# Design review: a minibinder for a Triticinae histidine-containing phosphotransfer protein

The target is a histidine-containing phosphotransfer protein from Triticinae.

Target sequence: MAAAALRAQLNAHIAGMYTEGVVDEDTFEELRDEGTAVEVSRLFIYDASEIIDDIDILMEEPEVDFDEVEALTQQLMRCTSSVGAQQVNLACMHFGNFYAIQCKQGCLVSFSLVRNEFYIVRHELEIMMQLEEQITACGPNS

Starting binder: VATEKILEEIEKEIERKTKALLKKVDELTRPFRRKHSDHSSGSSKESREASRAYRADIWDLLEKFYEFAKKSKKIKKEKEKVKKKK

A model of the two together, with the target as the first chain:
């Protein structure tokens, strides 16, 4: 009974993520079918957070190593593909325009958008993960 | 020369507008900056809607900023070539 209400909340939340373009529906539905949505989301959040922090550190240097920024950004974009985080990926493409021409001011501005899009998808995925954990706590046959 | 001055002034104005919009997006997304959300209520619908409303304007400004940054860099390269060839 409580599990049925939680599952309805979960399904509505996930549908909202698709409607808002937070994650790609085909990608995320495949994770759900495999039963790996929580595990893959947790790994994405951890890995992406670390990469974003590393890029922040590079951008603070007096002389920015744009080749290393590019390498980390490519890694971040591969990371976003695992959950279908399309808006983070798009923001990374805009960031790429600026590091390709070695424009530090443009990089600083566009990377703020990368961070903000990551915060949004992290928040939505954490809600999904919390609901799944609550459903699991209700026991089998939910 | 006059073209270079005009491009510099436009770039500064675009940079100012872009910074102002990013400050607004930053303010709207501040509640999501915590590591791990601690509430079951989920993301604010109002914050998501506000971010979407700003997205199109921010992307347009970033595109314009990028195009003018390219032009400014190209002009600086041409000035350096002229100095070396004198």
């Amino acid at each position: 009974m409580a599990a049925a209400a939680l599952r309805a909340q979960l399904n509505a939340h996930i549908a909202g993520m698709y409607t808002e373009g937070v994650v790609d529906e085909d990608t995320f539905e495949e994770l759900r079918d495999e039963g790996t949505a929580v595990e893959v989301s947790r790994l994405f959040i951890y890995d992406a957070s670390e990469i974003i922090d590393d890029i922040d550190i590079l951008m603070e240097e007096p002389e920015v190593d744009f080749d290393e920024v590019e390498a980390l950004t490519q890694q971040l974009m591969r990371c976003t593909s695992s959950v279908g985080a399309q808006q983070v990926n798009l923001a990374c493409m805009h960031f790429g325009n600026f590091y390709a021409i070695q424009c530090k001011q443009g990089c600083l501005v566009s990377f703020s958008l990368v961070r903000n899009e990551f915060y949004i998808v992290r928040h939505e995925l954490e809600i999904m993960m919390q609901l799944e954990e609550q459903i699991t706590a209700c026991g089998p046959n939910s | 020369v006059a073209t270079e001055k005009i491009l510099e002034e436009i770039e500064k104005e675009i940079e100012r507008k872009t910074k102002a919009l990013l400050k607004k997006v930053d303010e709207l997304t501040r509640p999501f900056r915590r590591k791990h959300s601690d509430h079951s209520s989920g993301s604010s619908k109002e914050s998501r809607e506000a971010s979407r409303a700003y997205r199109a304007d921010i992307w347009d400004l970033l595109e314009k900023f990028y195009e003018f940054a390219k032009k400014s860099k190209k002009i600086k390269k041409e000035k350096e070539k002229v100095k070396k060839k004198k």

Every structure and binding outcome here comes from prediction, and none has been measured.

## The binder's loop and the middle of helix 2

Step 1. If the binder is given Gly42→Arg, it is expected to bind no differently. Neither side chain makes a lasting target contact from this loop position. Binder Arg33 loses its contact with target Tyr119, at no apparent cost. The starting design remains the template, the best design so far.

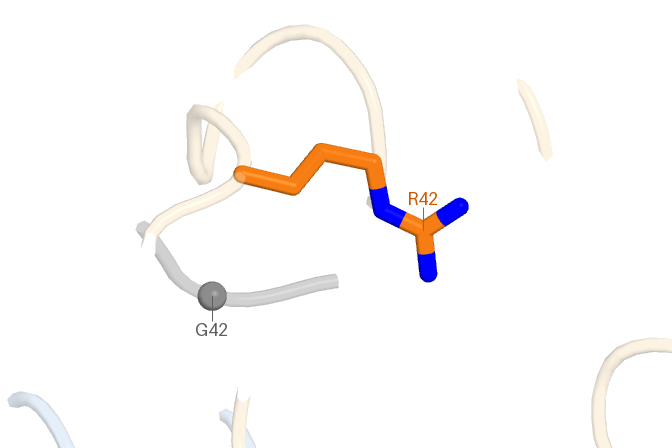
Gly42→Arg with the old binder overlaid on the new pose, old in gray and new in orange; target residues, blue in close-ups, are too distant to appear. These views use one predicted model apiece and draw its polar contacts as dashes; a bond that most other predictions lack is treated as absent in the text.

Step 2. For Trp59→Tyr in helix 2, predicted binding goes up. Both rings lie against target Leu90, Ala91, His94 and Leu113, while the binder repositions and loses several helix 1 contacts. The smaller ring may seat more comfortably, though the contacts alone do not explain the gain. Tyr59 enters the template.

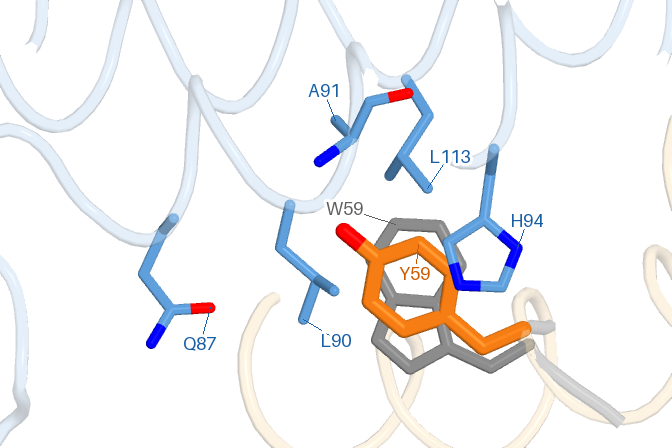
Trp59→Tyr beside target Gln87, Leu90, Ala91, His94 and Leu113.

Step 3. The variant with Arg55→Met and Lys70→Tyr, both in helix 2, is predicted to bind about as well. Arg55 hydrogen-bonds to target Gln87 and forms a salt bridge with Glu117; methionine trades these for contact with target Leu113. Position 70 touches target Ile101 either way. The binder shifts, and new nonpolar packing may offset the lost polar bonds. The template stands.

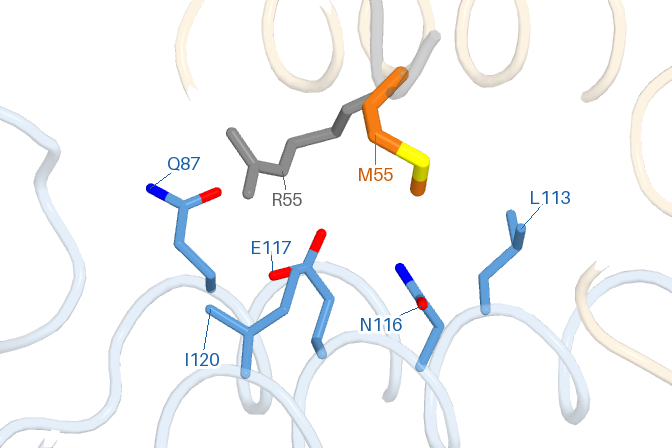
Arg55→Met with target Gln87, Leu113, Asn116, Glu117 and Ile120.

## Around target Phe98 and Asn116

Step 4. When Thr29→Ile and Tyr66→Trp are modeled together, the complex is greatly destabilized. In helix 1, isoleucine rests on target Asn116, where threonine only grazed Ser112. In helix 2, tryptophan keeps tyrosine's partners, target Asn97, Phe98 and Ile101. The binder moves, and its Tyr59 loses target Ala91. Added bulk may disturb the fit, but neither edit can be singled out, and both are dropped.

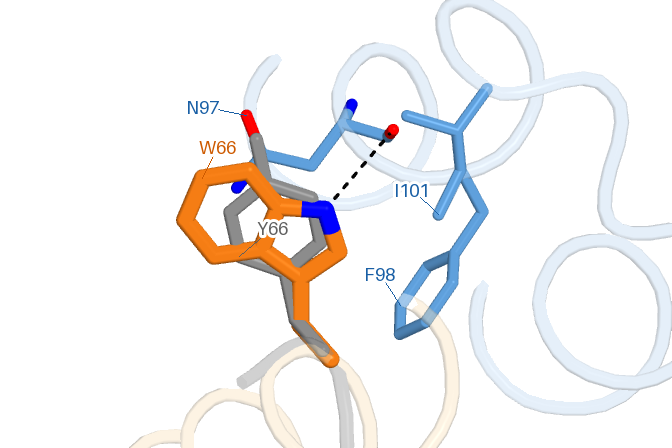
Tyr66→Trp against target Asn97, Phe98 and Ile101.

Step 5. Phe32→Ala, Arg55→Leu and Phe65→Met together bring a decrease in predicted binding. In helix 1, position 32 gives up target Asn116 and just brushes Tyr119. Leu55 cannot make arginine's bonds to target Gln87 and Glu117. In helix 2, Met65 keeps target Phe98 but loses Gln105 and Gly106. The binder shifts, and the losses may add up. None of the edits is kept.

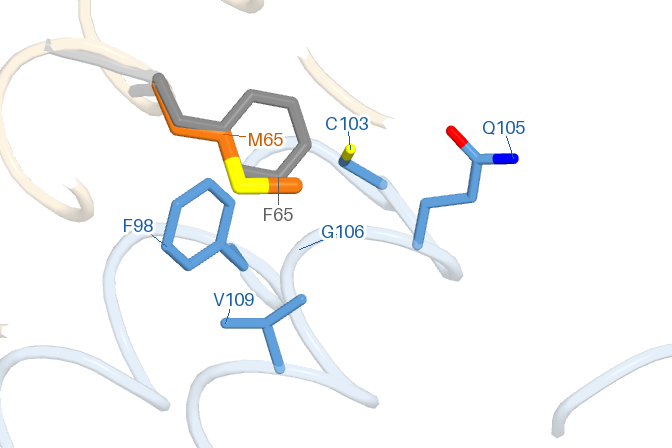
Phe65→Met near target Phe98, Gln105, Gly106 and Val109.

Step 6. Given Tyr66→Ser, the binder is expected to bind much as before. Serine still touches target Phe98 but no longer reaches Asn97 or Ile101, and a change in placement brings binder Leu22 onto target Val109. A ring at position 66 appears dispensable. The template keeps tyrosine.

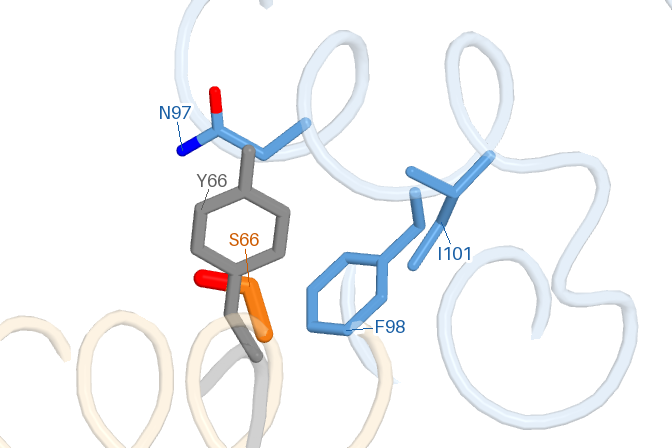
Tyr66→Ser with target Asn97, Phe98 and Ile101.

Step 7. With His39→Ile and Tyr66→Glu, predicted binding moves downward. In the loop, His39 lies against target Arg122, whereas isoleucine only skims His123. Glu66 gains a hydrogen bond to target Asn97 and keeps Phe98, but loses Ile101. Either lost contact could matter, and the pair is set aside.

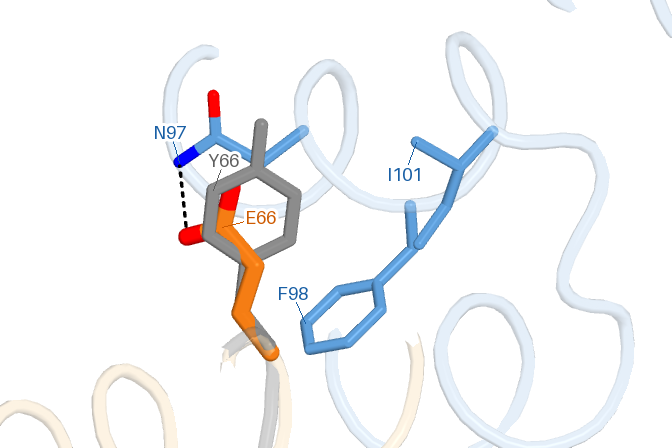
Tyr66→Glu facing target Asn97, Phe98 and Ile101.

Step 8. The variant carrying Thr29→Ala and Arg33→Lys is predicted to bind better. Both helix 1 positions leave target Ser112, with Ala29 settling on Asn116 and Lys33 on Tyr119. As the binder shifts, its Ile14 and Thr18 reach target Gln105, the threonine through a hydrogen bond. Smaller side chains may let the helix lie more favorably along the target. Both edits join the template, with the credit shared.

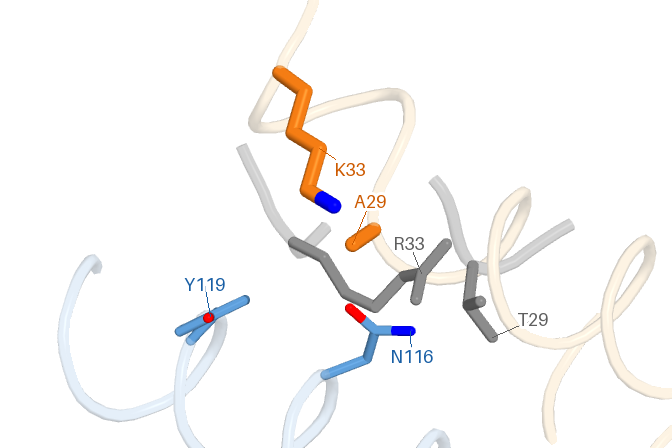
Thr29→Ala and Arg33→Lys near target Asn116 and Tyr119, with the old binder overlaid on the new pose.

## Target Glu20 and Val109

Step 9. Modeling Ser51→Arg in helix 2 stabilizes the complex. Serine hardly reaches target Ile120, while arginine forms a salt bridge with target Glu20. Binder Arg48 also pairs with Glu20 and hydrogen-bonds to the backbone of target Gly16. Binder Arg52 gives up its own Glu20 bridge and bonds to the backbone of target Thr19. A long, positive side chain seems to suit this acidic patch, and Arg51 is carried forward.

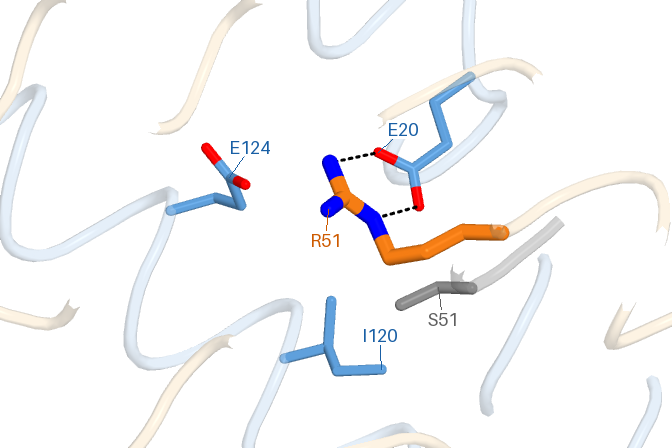
Ser51→Arg with target Glu20, Ile120 and Glu124.

Step 10. Leu22→Phe in helix 1 causes a large decrease in predicted binding. Leucine sits on target Val109, but phenylalanine only grazes Ser112. The binder is displaced, and its Ile14, Val25 and Leu28 lose target Gln105, Leu113 and Ile120, respectively. The cost probably comes from this wider loosening of helix 1. Leu22 stays.

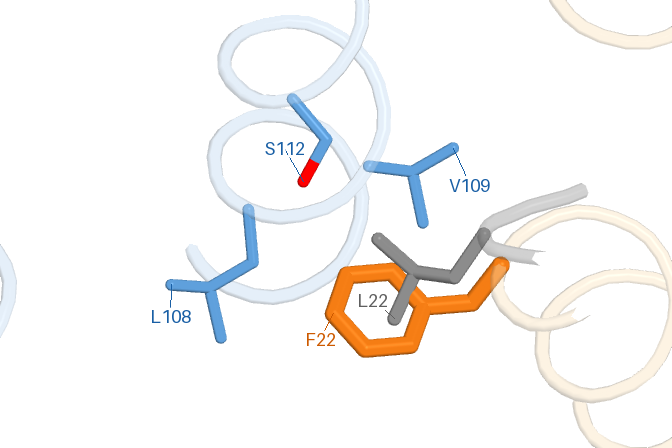
Leu22→Phe near target Leu108, Val109 and Ser112.

## Target His94 to Ile101, and the face of helix 1

Step 11. Given Lys17→Leu, Tyr66→Glu and Lys73→Tyr, the binder is predicted to bind better. Position 17, in helix 1, has no stable target contact before or after. Glu66 leaves target Ile101 but hydrogen-bonds to both His94 and Asn97, whose side chains can donate to a carboxylate. Further along helix 2, Tyr73 keeps the packing on target Ile101 but loses lysine's bond to its backbone. Binder Phe65 gains target Val109, and binder Ala69 gains target Phe98.

Glu66 also appears in the setback of step 7, without the His94 bond, so its value may depend on its setting. No edit is isolated here, and all three enter the template.

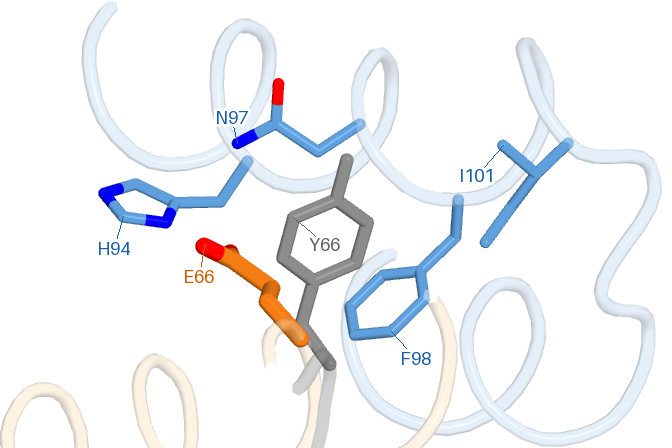
Tyr66→Glu with target His94, Asn97, Phe98 and Ile101.

Step 12. For Phe32→Ala alone, predicted binding holds level. Alanine touches target Ile120 and His123 just as phenylalanine does, suggesting that the ring adds little in this template. Phe32 is retained.

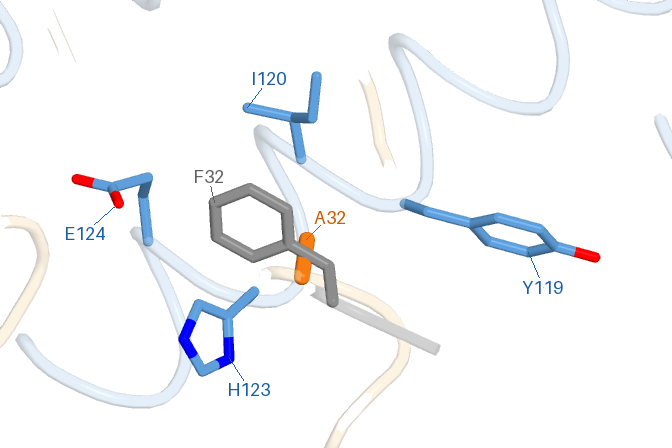
Phe32→Ala beside target Tyr119, Ile120, His123 and Glu124.

Step 13. The variant with Lys12→Ala, Ser47→Ala and Leu62→Ile is expected to bind about as well. Positions 12 in helix 1 and 47 in helix 2 make no persistent target contact in either form. In mid-helix 2, Ile62 keeps target His94 but loses Phe98, which other binder residues also cover. The template is unchanged.

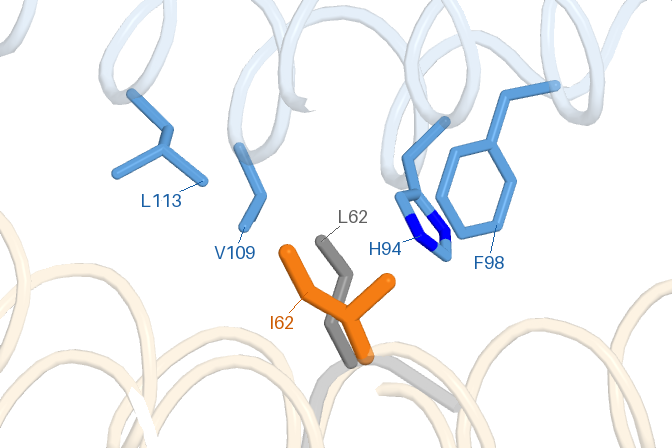
Leu62→Ile among target His94, Phe98, Val109 and Leu113.

Step 14. When Leu22→Phe and His36→Arg are modeled together, the complex is essentially unaffected. Loop position 36 makes no firm target contact with either residue. Phe22 now keeps leucine's partner, target Val109, and adds Leu108 and Ser112 without displacing the binder. The contrast with step 10 suggests that room for this ring depends on the rest of the design. Neither edit is adopted.

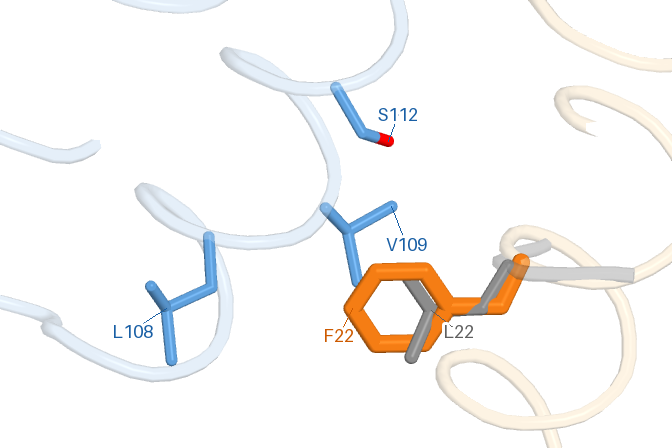
Leu22→Phe against target Leu108, Val109 and Ser112.

## Binder positions 55 and 65, and the loop

Step 15. Arg55→Pro gives a decrease in predicted binding. In this template, arginine forms salt bridges with target Glu20 and Glu117 and a hydrogen bond with Gln87. Proline holds none of these, and binder Ala29, Lys33 and Arg48 each lose a contact too. Proline also lacks the backbone hydrogen a helix needs, so distortion may add to the cost, especially since methionine was tolerated in step 3. Arg55 stays.

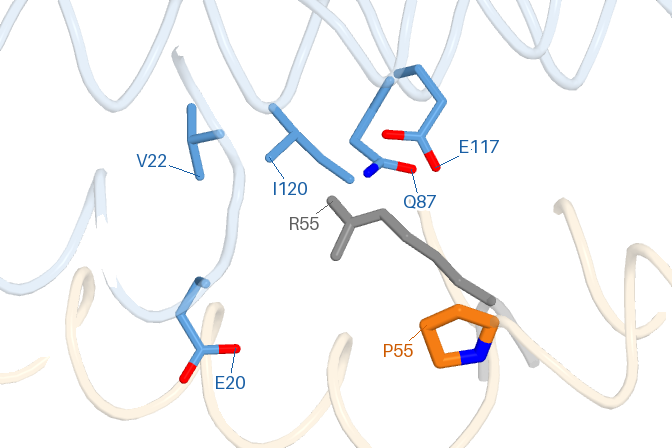
Arg55→Pro with target Glu20, Val22, Gln87, Glu117 and Ile120.

Step 16. If the binder is given His36→Arg alone, it is expected to bind no differently. Histidine has no lasting partner, and arginine only brushes target Glu126, apparently too loosely for the opposite charges to help. The template keeps His36.

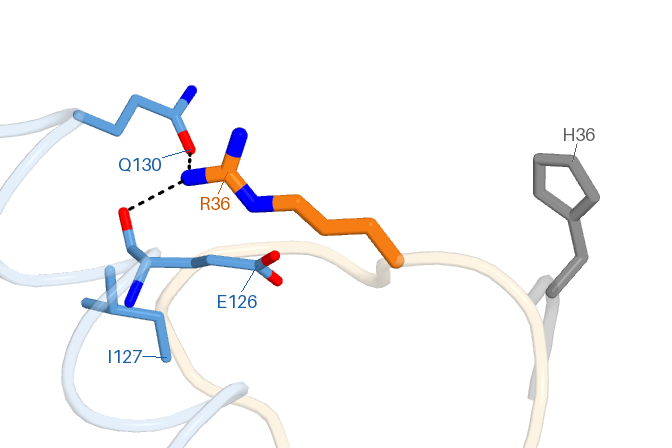
His36→Arg near target Glu126, Ile127 and Gln130, with the old binder overlaid on the new pose.

Step 17. With Leu21→Ala and Phe65→Met, predicted binding shows no clear movement. In helix 1, alanine preserves leucine's contact with target Val109. Met65 holds target Phe98 and Val109 but loses Gln105 and Gly106. Binder Glu66 loses target Asn97, while binder Leu62 gains target Val109, so the changes may balance. The template stands.

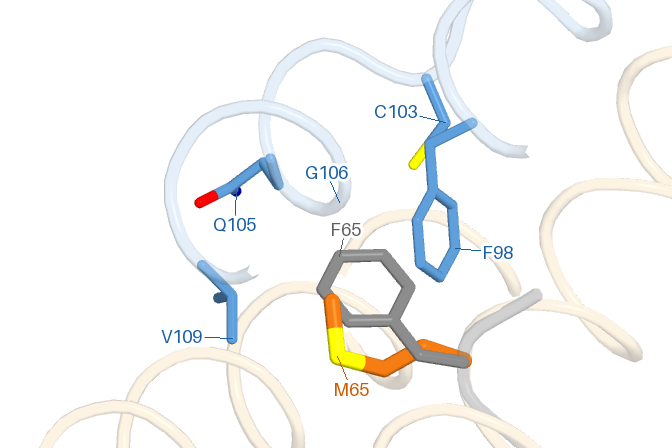
Phe65→Met with target Phe98, Gln105, Gly106 and Val109.

Step 18. The Ser44→Lys variant is predicted to bind about as well. Neither residue engages the target steadily from this loop position. Neighboring Ser43 gains a hydrogen bond to target Glu124, with no evident benefit, and the edit is not kept.

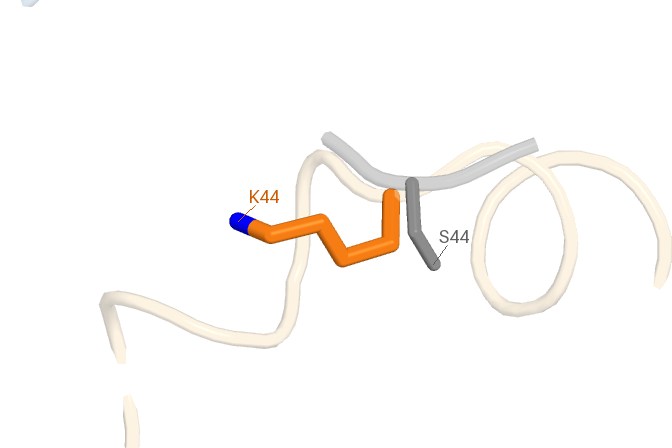
Ser44→Lys, with no target residue near enough to be drawn.

## The whole complex

The best design is the template from step 11, which carries Lys17→Leu, Thr29→Ala, Arg33→Lys, Ser51→Arg, Trp59→Tyr, Tyr66→Glu and Lys73→Tyr. It is predicted to bind far better than the starting design, and its interface is modeled with confidence.

Final binder: VATEKILEEIEKEIERLTKALLKKVDELARPFKRKHSDHSSGSSKESREARRAYRADIYDLLEKFEEFAKKSYKIKKEKEKVKKKK

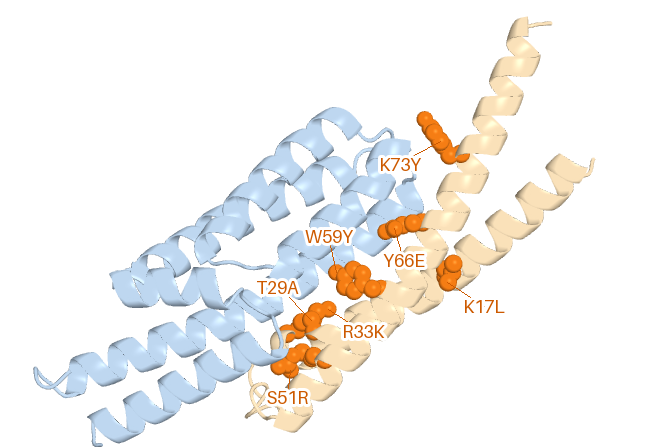
The final complex, with the target in pale blue, the binder in pale orange and side chains that differ from the start as orange spheres.

## What this target wants

The predictions favor long, positive side chains at binder positions 48, 51 and 55, facing target Glu20, Glu117 and Glu124. They also favor tyrosine over tryptophan at binder position 59, against target Leu90, His94 and Leu113. Arg51 and Tyr59 have the clearest support, since each improves predicted binding as a single edit.

Further along helix 2, nonpolar residues at 58, 62, 65 and 69 cover target Leu113, Phe98 and Val109, with some tolerance for similar replacements. Binder Glu66 bonds to target His94 and Asn97, and binder Tyr73 lies on target Ile101, though both are supported only as part of a group of edits.

On helix 1, the models favor modest side chains that keep the helix seated. Binder Thr18 bonds to target Gln105, and nonpolar residues at 21, 22, 25, 28 and 29 follow the target surface from Val109 to Ile120. Alanine at 29 is favored together with lysine at 33, which rests on target Tyr119.

The predictions argue against proline at binder position 55 and against enlarging 29 and 66 together. Phenylalanine at 22 is a risk, being costly in one setting and neutral in another. Adding positive charge at loop positions 36, 42 or 44 brings no predicted gain.